# Shaping a minibinder for a Nocardia dehydratase

The target is hydroxymyristoyl-ACP dehydratase from Nocardia, and the binder is a 71-residue miniprotein.

Target sequence, possibly one domain of the protein: MTTFHTAPPSAATMGAPAFDRVVAIEPGVSAVAHLNVTGTLPLFATHFPRYPVLPGVLLIESALALARLAAGEPGLRLRHATRLRFRRFVVPGDQVELTVTALTDEDGHAASNRWRFEALVAGEPAASIASLTMA

Starting binder: MFREVRIRLDDGSRFRIRLRDRETLEVEIDSATGRYVAVWPADPDGQAVSIYRLGNPTRPLESVDVAEFLA

Modelled complex:
Amino acid sequence: MTTFHTAPPSAATMGAPAFDRVVAIEPGVSAVAHLNVTGTLPLFATHFPRYPVLPGVLLIESALALARLAAGEPGLRLRHATRLRFRRFVVPGDQVELTVTALTDEDGHAASNRWRFEALVAGEPAASIASLTMA
Amino acid sequence: MFREVRIRLDDGSRFRIRLRDRETLEVEIDSATGRYVAVWPADPDGQAVSIYRLGNPTRPLESVDVAEFLA
């Protein structure tokens, strides 16, 4: 089991990073990262000026980026997402804990291209994906 | 009562969207290009589910009224 403390990945969209800090990584198995949502992100000037919220699409980008890192395959792209659920807004000042976990098939073998994703704010679910398939 | 809303985009991507338990938006995405996602709620009122192009999270390509799910 390997703990990973590398620099955060580059911003994927709208000047926002996919995550700020990798907290833990077990290659091929799981990864945990933190994303700190700052009020100074340019996207909040347009989404929404009077009620800033982090677009849900950025959480999906975070999930993909973290899963690519955990898989060791930076070229993987979204193919299918099952039971993507949004439960609460993510707003400036939130710290999001992002977790991806490799899924296993019926035989207990890791499915290298399928991942579970959860995003938590203060321990409460904000978003999740039951099965994120990349190729 | 709830309904499944299905959306197909010009690039062949498909979305199946359900409002589950009156509170949880559940989305299934089959992405042809890896570029489109559904986001709900799209605004603070939670009145619509919107689909955004990657790279433009504030201008939806398609919006579906939440009432479409409650028929």

The site includes the target's largely extended stretch from R77 to F86, helical residues between G56 and R68, and loop residues such as M14, F48 and F89.

Every structure here, and every gain or loss in binding, is a computed estimate rather than a measurement. All mutations are in the binder. Each mutant is made from and compared with the baseline, the best design so far.

## Strand 3 and the binder's loops

What are D30N in strand 3 and G34V in the following loop predicted to do to binding? The starting binder has no reliable placement on the target, so neither original residue has contacts to describe.

Result: They weaken predicted binding, and the starting design stays. The mutant cannot be placed either, so contacts offer no explanation.

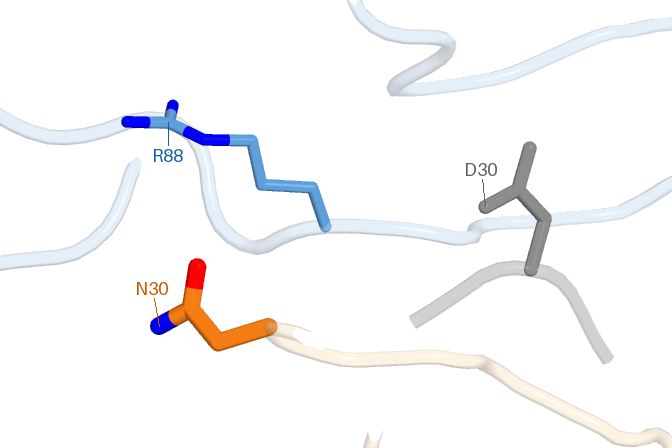
D30N near target R88, with old side chains gray, new ones orange and target residues blue in all close-ups. Each close-up shows one of several predicted models, with close polar atoms joined by dashes; the text goes by what most predictions agree on, which may be fewer bonds.

If the binder carried E28S, shortening a strand 3 glutamate with no assignable contacts, would its modelled binding get stronger?

Result: Yes, it is predicted to get stronger, and E28S enters the baseline. The binder now takes a defined position, with S28 grazing target A81, T82 and R83. A small, neutral side chain may let strand 3 settle against the target's strand.

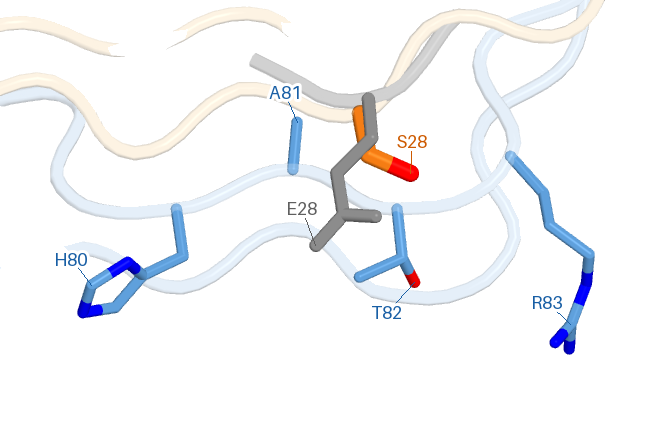
E28S beside target H80, A81, T82 and R83.

Do E26S, A32R and A42D improve computed affinity? In strand 3, E26 forms a salt bridge with target R85. In the loops, A32 hydrogen-bonds through its backbone to target R79, and A42 brushes target H47 and F48.

Result: No, computed affinity drops, and the baseline stands. The binder loses its defined position. Removing the salt bridge or adding arginine near target arginines could contribute, but neither is tested alone.

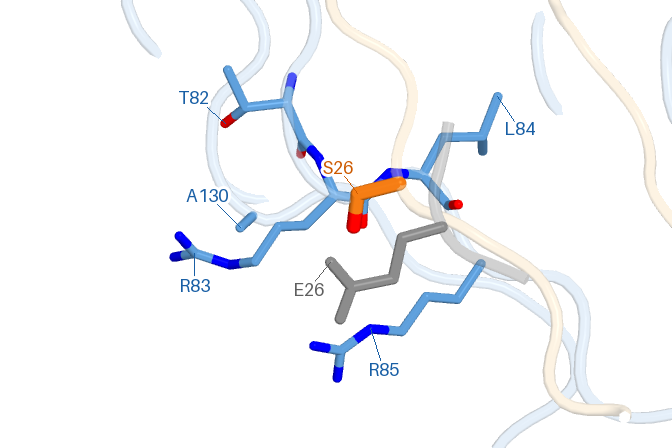
E26S with target T82, R83, L84 and R85.

Do the loop mutations R35E, A42D and P57S undermine the baseline's predicted binding? Binder R35 lies near the similarly charged target R77, A42 brushes target H47 and F48, and P57 rests against target M14, P55, V57 and L58.

Result: No, they build on it in the prediction, and all three are kept. E35 lightly meets target R77, D42 adds faint contacts with target P55, G56 and F89, and S57 only skims target V57. Binder V37 and T58 lose their packing against target V57 and H47, respectively. Relief of charge repulsion plausibly outweighs these losses.

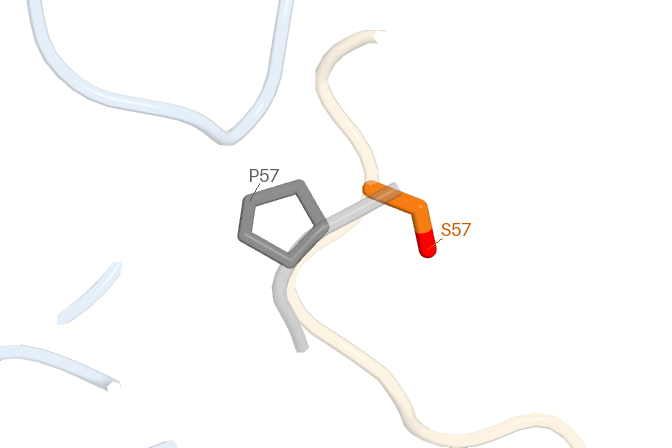
P57S, with no target residue near enough to draw.

What are D30T, P41A and D43L expected to do to binding? D30 in strand 3 lies against target H80, while loop residues P41 and D43 lean on target F89 and F48, respectively.

Result: They weaken predicted binding greatly and are discarded. No dependable complex emerges. All three alter contacts with target rings, so the binder may lose several supports at once.

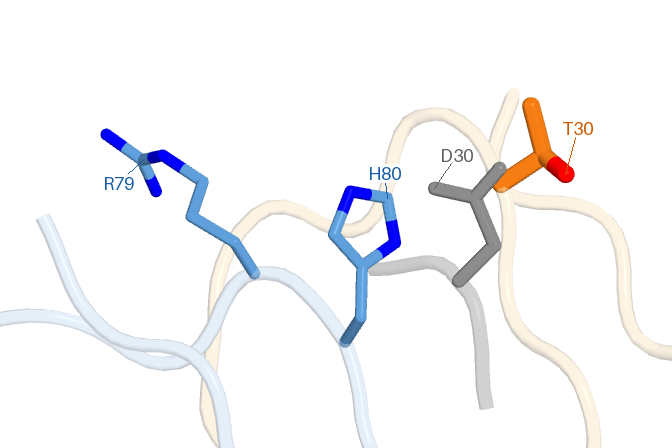
D30T beside target R79 and H80.

## Strand 4 and its surroundings

Would modelled binding get stronger with G34V and V37I? Loop residue G34 grazes target R77, L78 and R79, and V37 in strand 4 sits against target I60.

Result: No, it is predicted to weaken sharply, so neither is kept. The binder's placement becomes uncertain. Both mutants containing G34V have lost ground, suggesting that this loop needs glycine's small size or backbone freedom.

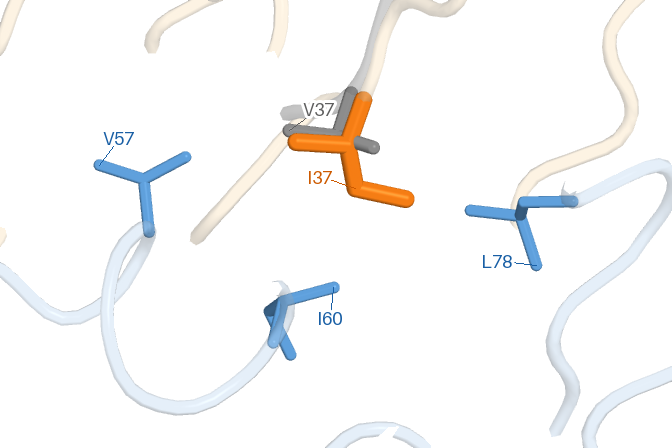
V37I with target V57, I60 and L78.

Can you tell whether F15L, R20E and V37I improve predicted affinity? In strand 2, F15 has no lasting target contact, and R20 sits near another positive charge, target R85. Binder V37 still rests on target I60.

Result: Yes, predicted affinity improves greatly, and all three join the baseline. I37 packs against target I60, L78 and L84, while L15 and E20 make no consistent contact. The binder shifts, so its L25 gains backbone hydrogen bonds with target R83 and L84 and packs against the latter. Binder E26 loses its packing on target R83 and its salt bridge to target R85, and V27 loses its backbone bond to target R83. Fuller hydrophobic packing and reduced repulsion may both help.

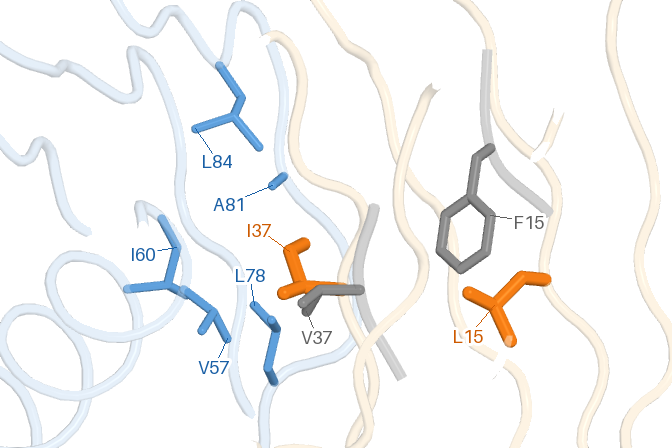
V37I and F15L, with target V57, I60, L78, A81 and L84.

## Along the target's helix and strand

Do E23Y, S31Q and G55Y undermine the baseline's modelled binding? E23 in strand 3 skims target L84, R85 and R87. The backbones of loop residues S31 and G55 hydrogen-bond to target R79 and E61, respectively.

Result: Yes, they undermine it severely in the model and are dropped. The mutant finds no convincing position. Larger side chains may disturb loops whose backbones approach the target closely.

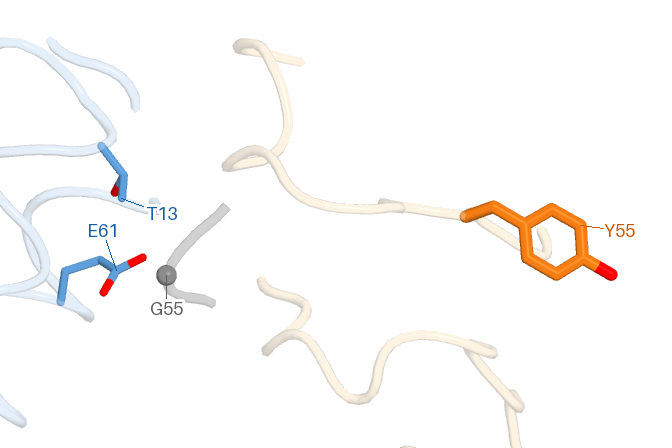
G55Y near target T13 and E61.

What do the loop mutations E35N and G55A do to computed binding? E35 forms a salt bridge with target R68, packs against target R77 and hydrogen-bonds to the backbone of target L78. G55 has its backbone bond to target E61.

Result: They weaken computed binding greatly, and the baseline stands. N35 offers only a hydrogen bond to target R77, whereas A55 preserves the backbone bond. The lost glutamate seems the likelier cause, though alanine could also strain its loop.

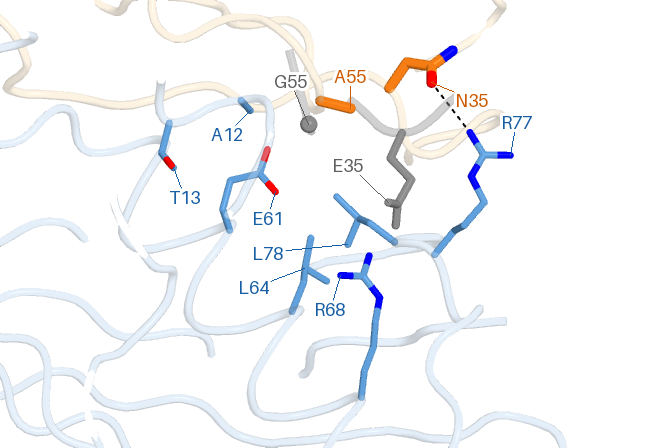
E35N and G55A with target E61, R68, R77 and L78.

If the binder's loops carried D42E, L54K and G55N, would predicted binding get stronger? D42 lightly touches target H47, F48, G56 and F89. L54 packs against target E61, the same residue that bonds to binder G55.

Result: No, it is predicted to become far weaker, and none is kept. No trustworthy placement remains. Lysine near a glutamate looks attractive, but may be a poor substitute for leucine's packing, and replacing glycine may add strain.

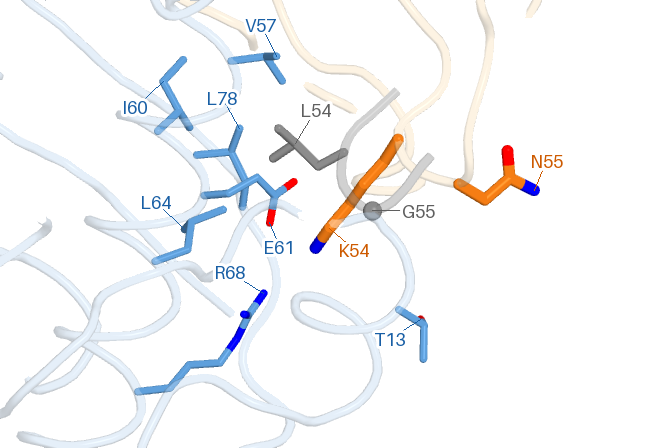
L54K and G55N with target V57, I60, E61, L64 and L78.

Do L25E, A32T and L54G improve expected affinity? L25 pairs strand 3 with the backbone of target R83 and L84 and packs against that leucine. In the loops, A32 makes a backbone hydrogen bond to target R77, and L54 leans on target E61.

Result: No, expected affinity drops steeply, and the baseline is unchanged. The binder cannot be placed with confidence. Putting charge against a hydrophobic surface and removing another leucine's side chain are both plausible costs.

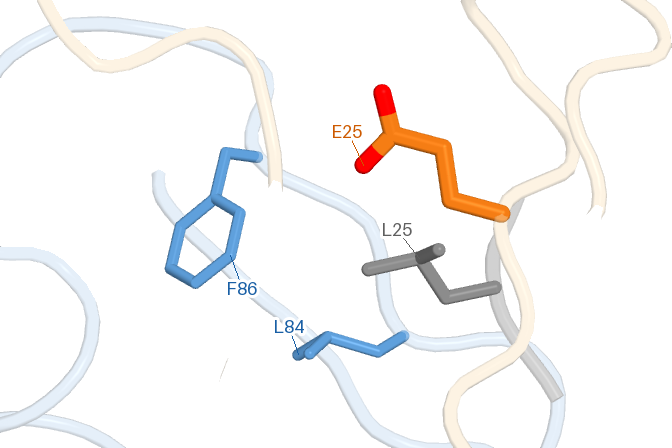
L25E beside target L84 and F86.

Do E35R and I37V, which restore starting residues, undermine predicted binding? E35 engages target R68, R77 and L78, and I37 covers target I60, L78 and L84.

Result: Yes, they are predicted to undermine it, so E35 and I37 stay. R35 still packs against target R77, but brings positive charge close to it and to target R68. V37 no longer reaches target L84. Binder G34 loses a backbone bond to target R77, while E20 and T24 gain packing on target R83 and L84, respectively. Repulsion and thinner packing probably outweigh those gains.

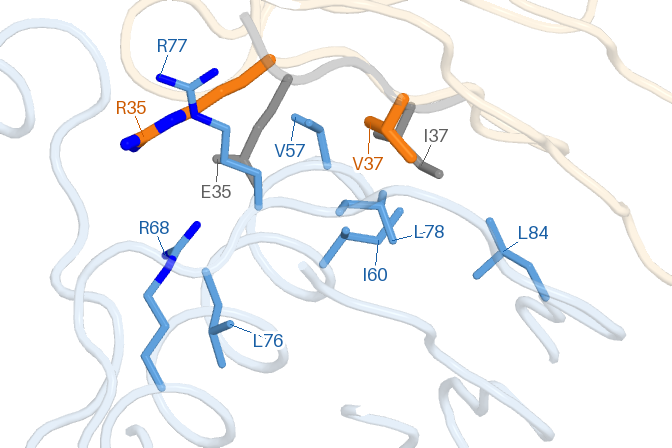
I37V and E35R with target I60, R68, R77, L78 and L84.

## Strand 5 and the following loop

What do Y36E and Y52P do to modelled binding? Y36 in strand 4 just reaches target L78, and Y52 in strand 5 lies against target V57.

Result: They weaken modelled binding greatly and are set aside. The complex is no longer well defined. Proline lacks the backbone NH used in strand pairing, so it may damage the binder's sheet as well as remove an aromatic contact.

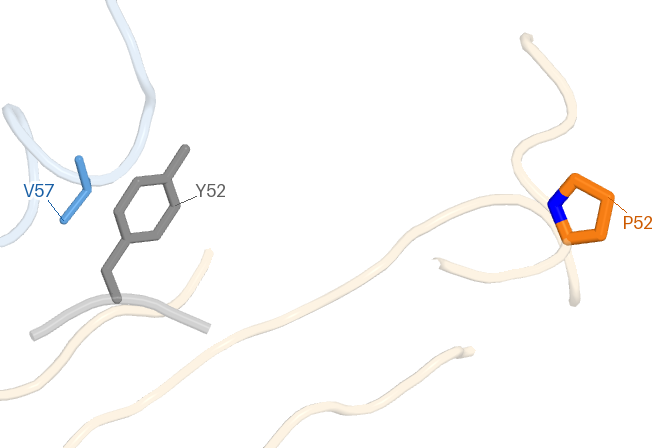
Y52P beside target V57.

Would R53E and T58E make computed binding stronger? R53 in strand 5 has no persistent target contact, and loop residue T58 grazes target M14.

Result: Yes, computed binding gets stronger, and both are carried forward. E53 lightly touches target E61, and E58 packs against target M14, although binder G34 loses its backbone bond to target R77. The longer side chain at 58 may help, as may a more negative binder facing an arginine-rich site.

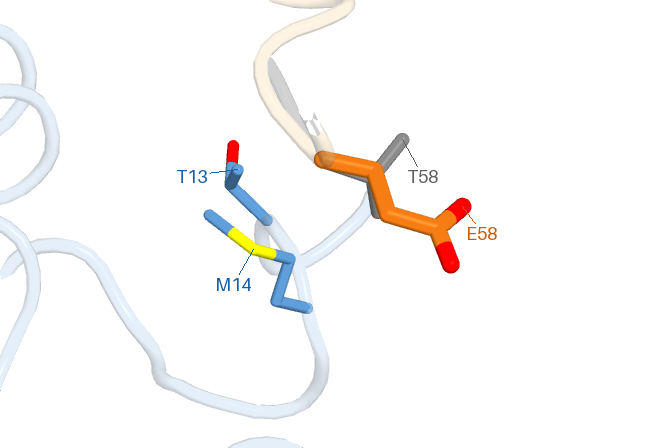
T58E near target T13 and M14.

Does E53R alone improve predicted affinity? It reverses one of those mutations, replacing a glutamate that only brushes target E61.

Result: No, predicted affinity drops sharply, so E53 stays. R53 makes no lasting target contact. Elsewhere, binder D21 gains a salt bridge with target R85, G34 regains its bond to target R77, and E35 packs against target L78. Position 53 therefore matters in this design, but the contacts do not explain why. Overall charge or an effect within the binder could be responsible.

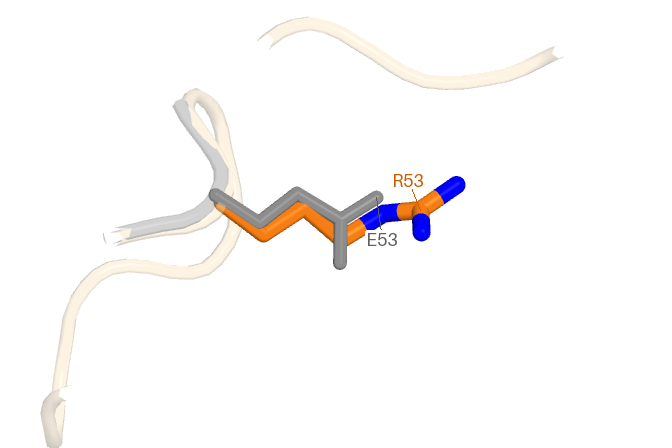
E53R, with no target residue within drawing range.

## Across the binder's sheet

Do E26S, A32R and W40F undermine the baseline's computed binding? E26 in strand 3 now hydrogen-bonds to target H80 and packs against it and target T82. In the loops, A32 bonds through its backbone to target R77, and W40 skims target F86.

Result: Yes, computed binding suffers badly, and none is kept. S26 only grazes target R83 and L84, and R32 grazes target R79. F40 and D42 gain packing on target F86 and H47, but binder L25, I29 and V39 lose theirs on target L84, R79 and G56, respectively. The loosened strand contacts probably cost more than the loop gains.

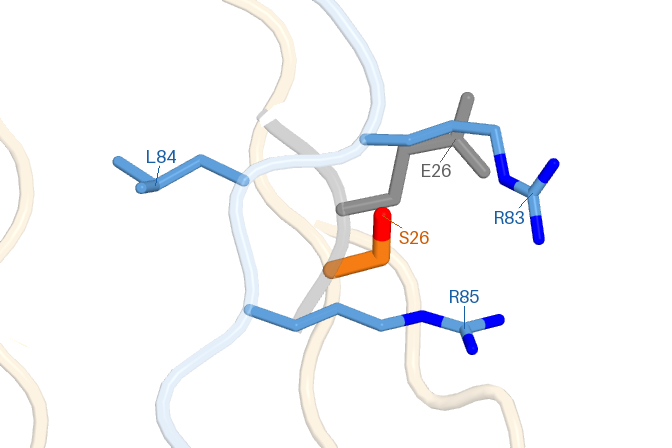
E26S with target R83, L84 and R85.

What are G46A in a loop and S50D in strand 5 predicted to do to binding? Neither original residue touches the target consistently.

Result: They weaken predicted binding greatly, and the baseline stands. The mutant has no reliable placement. Direct contacts give no reason, though the mutations might disturb the binder's own shape.

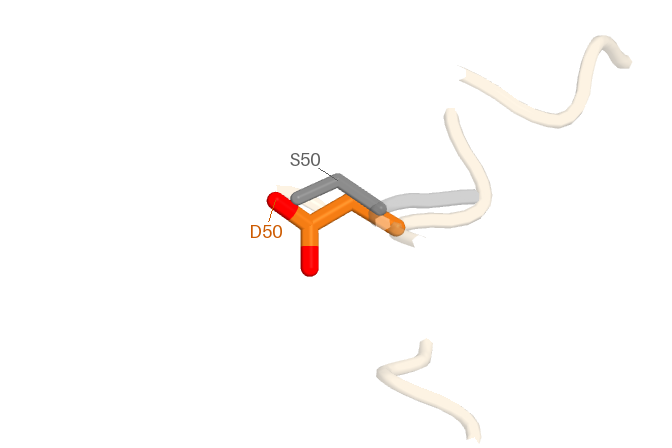
S50D, with no target residue close enough to show.

If the binder carried T33D, V39L and V64I, would modelled binding get stronger? Loop residue T33 brushes target R77, V39 in strand 4 packs against target G56, V57 and F86, and V64 in strand 6 has no regular contact.

Result: No, modelled binding weakens instead, and the mutations are dropped. D33 still only brushes target R77, L39 additionally reaches target I60, and I64 stays uninvolved. Binder E20 and S31 gain hydrogen bonds to target R83 and R77. However, V27 loses its bond to target H80, and P41 and D43 lose packing on target F89 and F48. The larger leucine may nudge the adjoining loop away.

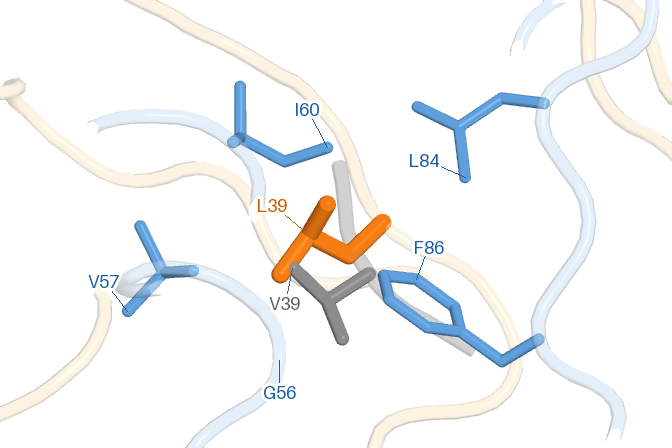
V39L with target G56, V57, I60, L84 and F86.

## The whole interface

The best design is the baseline established by R53E and T58E. It also carries F15L, R20E, E28S, R35E, V37I, A42D and P57S, and is predicted to bind far better than the start.

Final binder: MFREVRIRLDDGSRLRIRLEDRETLEVSIDSATGEYIAVWPDDPDGQAVSIYELGNSERPLESVDVAEFLA

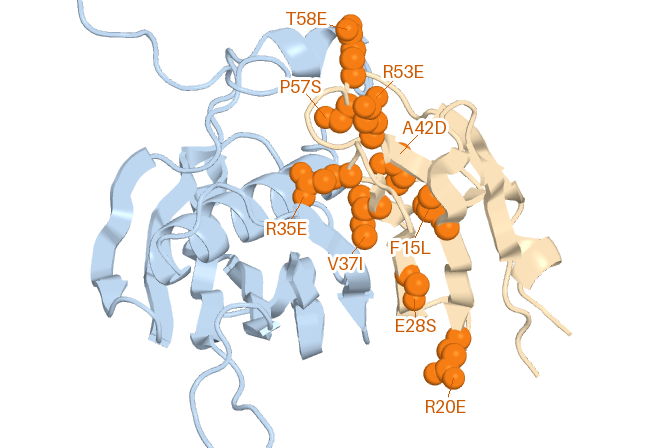
The final complex, with the target pale blue, the binder pale orange and side chains that differ from the start as orange spheres.

The predictions favor a binder that pairs its backbone with the target's strand, here through L25, V27 and I29 against target R79, A81, R83 and L84. On that binder strand they favor leucine at 25, glutamate at 26 and a small serine at 28, the last two hydrogen-bonding to target H80.

Beside this pairing, the preferred packing is hydrophobic and carefully sized: I37 against target I60, L78 and L84, V39 and Y52 against target V57, and L54 against target I60, E61 and L78. Binder P41, D43 and P44 cover the patch around target F48 and F89. Binder E35 supplies a negative charge for target R68, G55 and S57 hydrogen-bond to target E61, and E58 rests on target M14. Glutamate is also favored over arginine at binder position 53, despite little contact.

The predictions argue against positive charges near the target's arginines, replacing the binder's loop glycines at 34, 46 and 55, charging its packing leucines, and putting proline in strand 5. These warnings come from mutations tested in groups, so each remains an inference.